Engineer: What surface does this nanobody cover on the DUF86 domain-containing protein from Pseudomonadota?
Target: MNRSDLERLRDAREYVKYAIQDAGGLSAKALAQARQPQHATLFDLVVIGETLNKVSAELKAAAPSLPWKAVTNLRNIIVHSYWLIDLEIVAAVIEKDLDPLLAELTKLIEFVERTGK
Starting binder: DVQLVESGGGLVHPGGSLRLSCAASGRTFSIFDMGWFRQAPGKDREFVAAIRGFFPTTYYADSVQGRFTISRDNDKNSVYLQMNSLKPEDTAVYYCAAITNSKGLRKPEEYAYWGRGTQVTVSS

Analyst: A mostly helical face, where the target's Pro67, Ile77, Ile89 and Val93 lie among charged residues such as Lys96 and Asp97. Numbering is sequential along each chain. Every structure and binding effect here, however plausible, is computed rather than measured.

Engineer: Do the binder replacements Phe54 to Leu, Ser102 to Leu and Lys103 to Arg make it weaker?

Analyst: Yes, it is predicted to be weaker, with no reliable pose. Phe54 in CDR2 originally spans the target's Pro67, Leu74 and Val93, while Ser102 in CDR3 hydrogen-bonds to target Lys96, which Lys103 grazes. Losing the ring or the hydroxyl could matter, but the effects are inseparable.

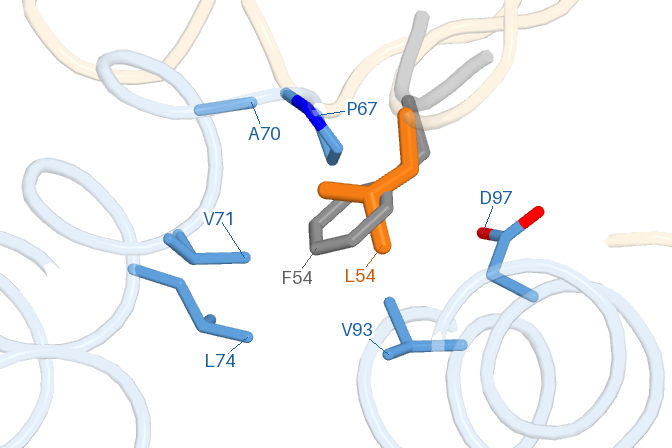
Phe54 to Leu near target Pro67, Leu74 and Val93, with the old side chain gray, the new orange and the target blue. Only one of the repeated predictions is pictured each time, with dashes for its possible hydrogen bonds; the text counts only contacts that most of the models share.

Engineer: Does Arg52 to Met bind better or worse than the working design?

Analyst: Worse; predicted binding drops, and placement becomes uncertain. This CDR2 arginine forms a salt bridge with target Asp97. Uncharged methionine cannot, which probably explains the loss.

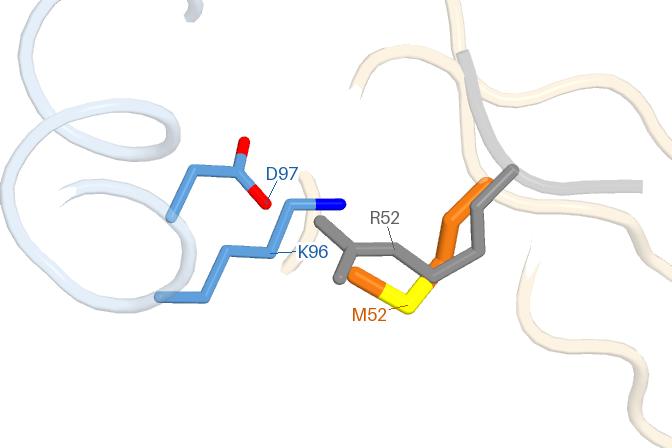
Arg52 to Met beside target Lys96 and Asp97.

Engineer: After Thr28 to Trp, Ile31 to His and Phe55 to Ala, does it bind more or less avidly?

Analyst: Less avidly, the prediction suggests, with no dependable pose. Thr28 and Ile31 in CDR1 normally meet target Ile77 and Ile89, and Phe55 in CDR2 covers Pro67, Pro100 and Leu101. Added bulk, added polarity or the missing ring could each contribute.

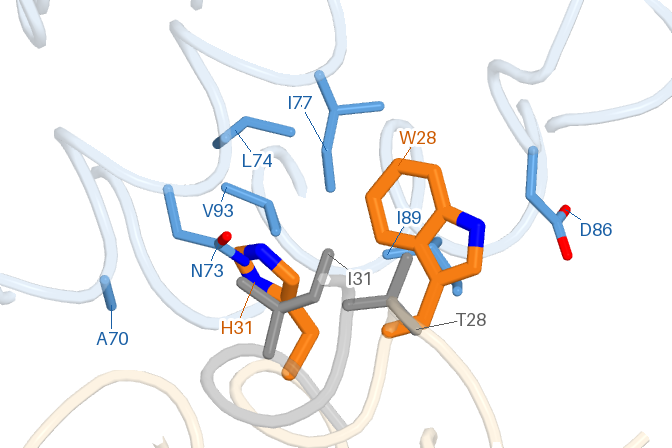
Thr28 to Trp and Ile31 to His near target Ile77 and Ile89.

Engineer: Do Arg27 to Ser, Ile31 to Arg and Arg52 to Lys improve binding, or are they a liability?

Analyst: Together they are a predicted liability, leaving the pose unresolved. Arg27 only brushes target Ile77. Likelier causes are a charge at 31 facing hydrophobic residues, or lysine's shorter reach toward Asp97.

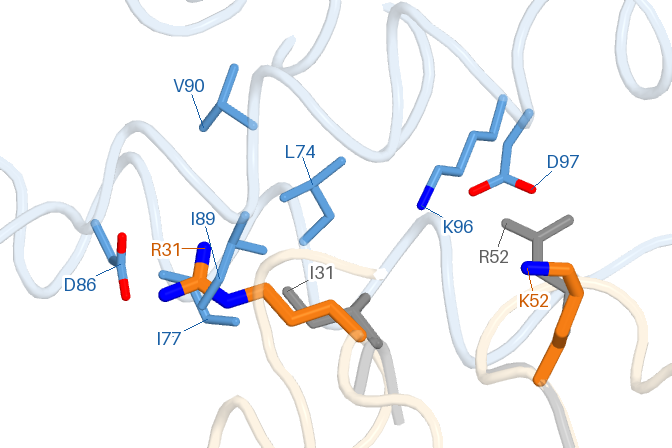
Ile31 to Arg and Arg52 to Lys, overlaid on the earlier pose, near target Ile77, Ile89 and Asp97.

Engineer: Do Phe54 to Ser, Phe55 to Ile and Ser102 to Phe weaken the interaction?

Analyst: Yes, the modelled interaction weakens, and no convincing complex emerges. The rings around target Pro67 and the hydroxyl bonded to Lys96 all disappear, so no single replacement can be blamed.

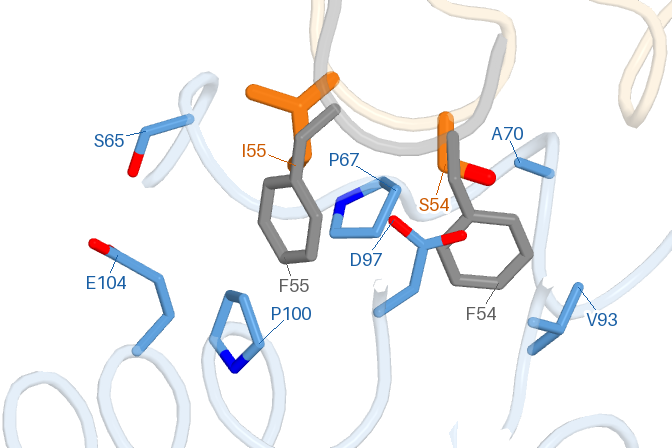
Phe54 to Ser and Phe55 to Ile, overlaid on the earlier pose, near target Pro67, Val93 and Pro100.

Engineer: Should Thr28 to Gln count as a gain-of-binding mutant?

Analyst: No, it is predicted to be neutral. Glutamine keeps target Ile77, gives up Ile89 and hydrogen-bonds to the Leu84 backbone, apparently an even trade. The starting sequence remains the working design.

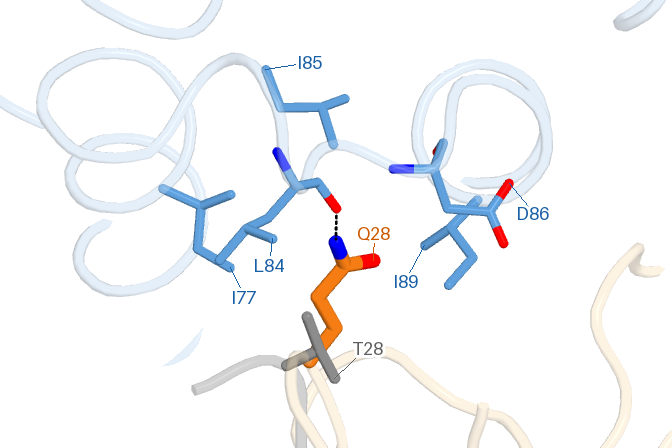
Thr28 to Gln near target Ile77, Leu84 and Ile89.

Engineer: Does Asn101 to Tyr make a weaker binder?

Analyst: Not weaker, just equivalent in the prediction. This CDR3 position has no steady contact until tyrosine reaches target Glu88. The binder's Asp33 also gains a salt bridge with Lys96, but its Arg52 sits close to that same positive charge, perhaps cancelling the benefit.

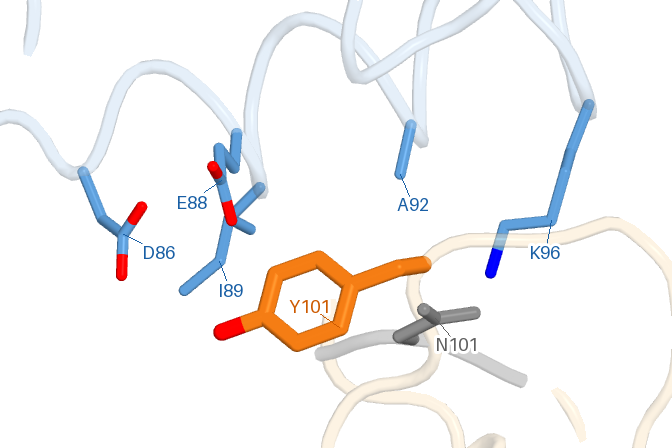
Asn101 to Tyr near target Glu88 and Lys96.

Engineer: Is Arg27 to Thr better or worse than the working design?

Analyst: Neither; expected binding is about the same, so it is not kept. A glancing contact with target Ile77 becomes one with Asn73, suggesting this CDR1 position contributes little.

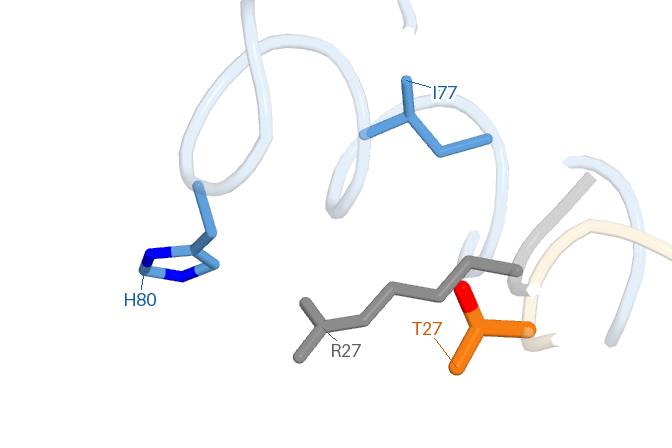
Arg27 to Thr near target Ile77 and His80.

Engineer: After Gly53 to Phe, does it bind more or less avidly?

Analyst: Far more avidly, by prediction, and this becomes the working design. Glycine makes no steady contact, whereas the new CDR2 ring rests against target Ala70, Ile89 and Val93, probably filling vacant hydrophobic space. The binder's Ile31 also gains Asn73 and Phe54 gains Leu101, although Thr28 loses Ile77.

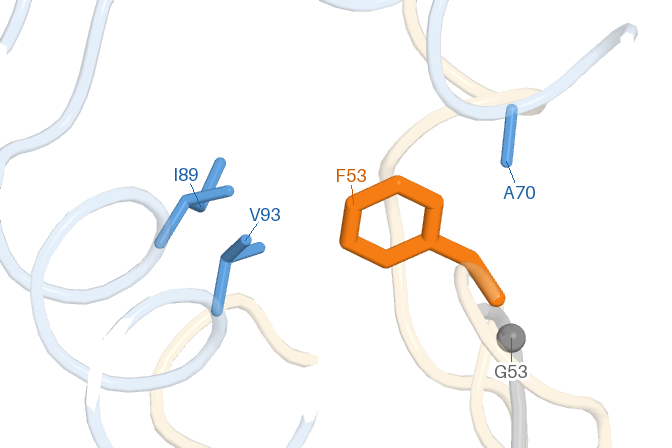
Gly53 to Phe beside target Ala70, Ile89 and Val93.

Engineer: Do Ser30 to Asp, Phe53 to Leu and Ser102 to Leu help, or are they a liability?

Analyst: They are a large predicted liability, with no trustworthy pose. The mutant removes the serines that hydrogen-bond to target Asn73 and Lys96 and shrinks the side chain over Ile89 and Val93. Any of these could contribute.

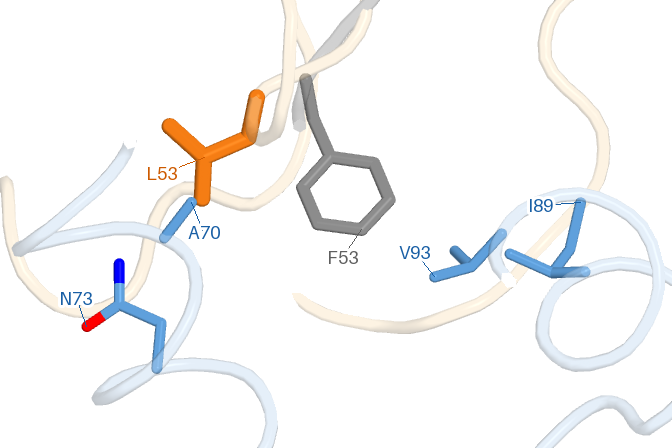
Phe53 to Leu near target Ala70, Ile89 and Val93.

Engineer: Does Pro56 to Gly weaken the interaction?

Analyst: No, the modelled interaction tightens, and Gly56 joins Phe53 in the working design. Neither proline nor glycine steadily touches the target, so contacts do not explain it. A more flexible CDR2 might let the neighboring rings settle.

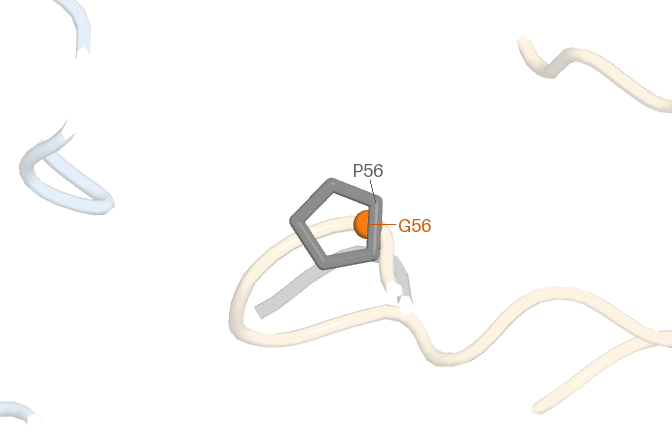
Pro56 to Gly, with no target residue close enough to draw.

Engineer: Is Ser30 to Tyr, Phe55 to Trp and Ser102 to Ala a gain-of-binding combination?

Analyst: No, it loses predicted binding. Tyr30 adds target Ile77, Trp55 adds Leu66, Glu104 and a hydrogen bond to the Asp97 backbone, and Ala102 bonds through its backbone to Lys96. These contacts leave the loss unexplained; touching more does not guarantee a better fit.

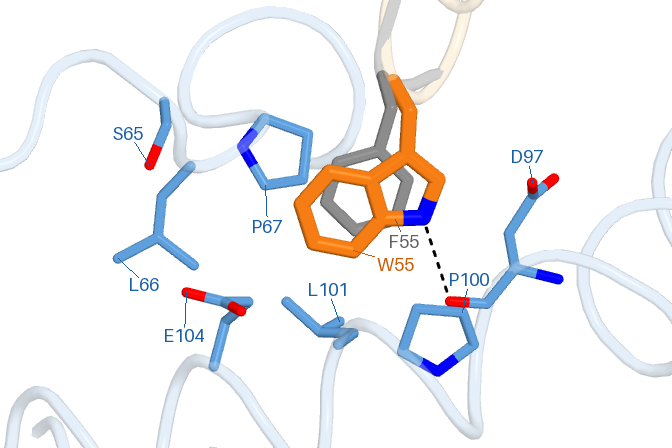
Phe55 to Trp near target Leu66, Pro67, Asp97 and Glu104.

Engineer: Do Ile31 to Leu, Phe55 to Tyr and Ser102 to Arg make a weaker binder?

Analyst: Yes, far weaker in the prediction, with no settled placement. Leucine reshapes the contact with target Leu74, Ile77 and Ile89, tyrosine adds a hydroxyl to the ring against Leu101, and arginine brings like charge toward Lys96. Their shares are unknown.

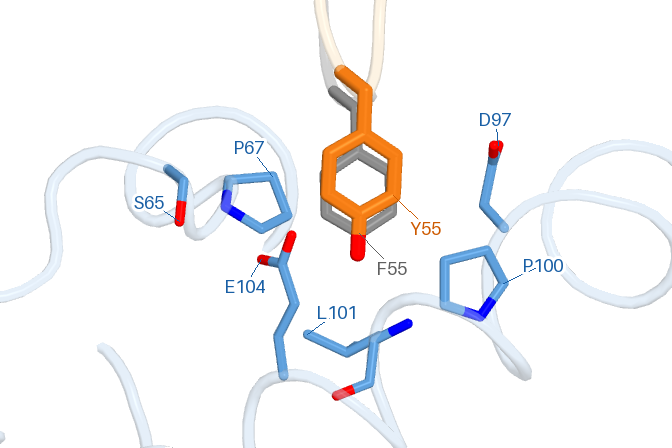
Phe55 to Tyr near target Pro67, Pro100 and Leu101.

Engineer: Is Phe55 to Lys alone better or worse than the working design?

Analyst: Far worse; predicted binding drops sharply. Lysine forms a salt bridge with target Glu104 but gives up Pro67, Asp97, Pro100 and Leu101, and the binder's Phe54 loses Leu101 too. An exposed ion pair apparently cannot replace the ring's packing.

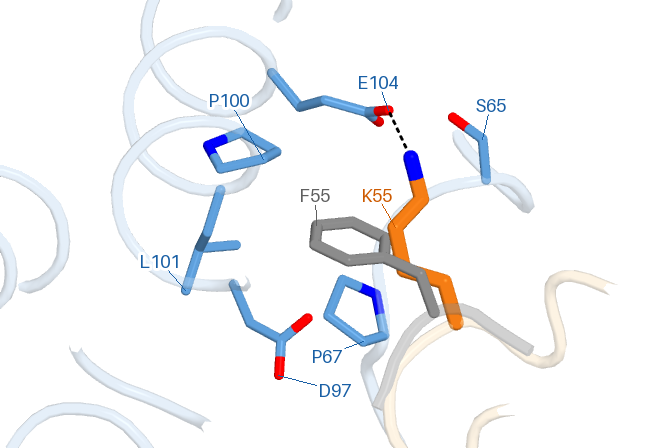
Phe55 to Lys near target Pro67, Leu101 and Glu104.

Engineer: After Thr28 to Gln, Ser30 to Lys and Lys103 to Arg, does it bind more or less avidly?

Analyst: More avidly, the prediction suggests, and all are kept. Position 28 retains target Leu84 but loses Ile77, position 30 stays against Asn73, and Arg103 turns a fleeting contact with Glu95 into a salt bridge. That bridge is a plausible cause, but Arg103 is never tested alone and also appears in an earlier losing combination.

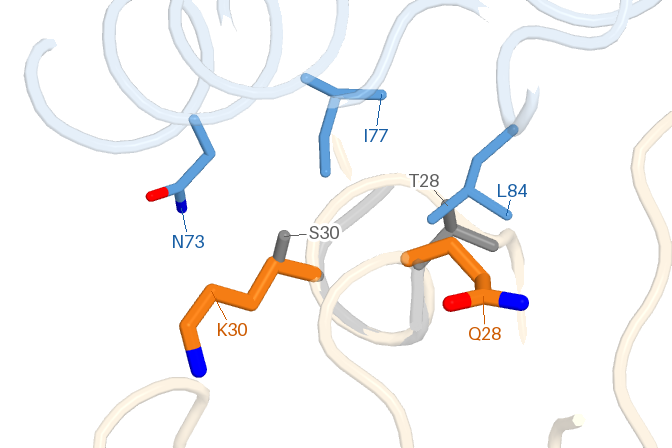
Thr28 to Gln and Ser30 to Lys near target Asn73, Ile77 and Leu84.

Engineer: Which design is best overall?

Analyst: That last mutant, carrying Gln28, Lys30, Phe53, Gly56 and Arg103. It is predicted to bind far better than the start, with a confidently modelled interface.
Final binder: DVQLVESGGGLVHPGGSLRLSCAASGRQFKIFDMGWFRQAPGKDREFVAAIRFFFGTTYYADSVQGRFTISRDNDKNSVYLQMNSLKPEDTAVYYCAAITNSRGLRKPEEYAYWGRGTQVTVSS

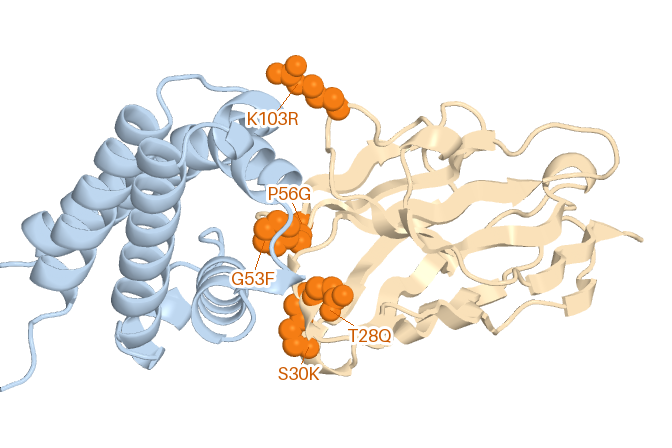
The final complex, with the target pale blue, the binder pale orange and side chains that differ from the start as orange spheres.

Engineer: What does this target want from a binder?

Analyst: The predictions favor phenylalanines at binder positions 53 to 55, covering the target's Pro67, Ala70, Ile89, Val93 and Leu101, followed by glycine at 56. They favor Arg52 paired with target Asp97, and possibly Arg103 with Glu95. Single replacements support 52, 53, 55 and 56. The case for Phe54, hydrophobic Ile31 against target Ile77 and Ile89, and small, polar Ser102 beside Lys96 rests on combined changes and contacts. Positions 27, 28 and 101 look more tolerant. The predictions argue against removing the charge at 52, putting one at 55, or adding bulk merely to collect contacts.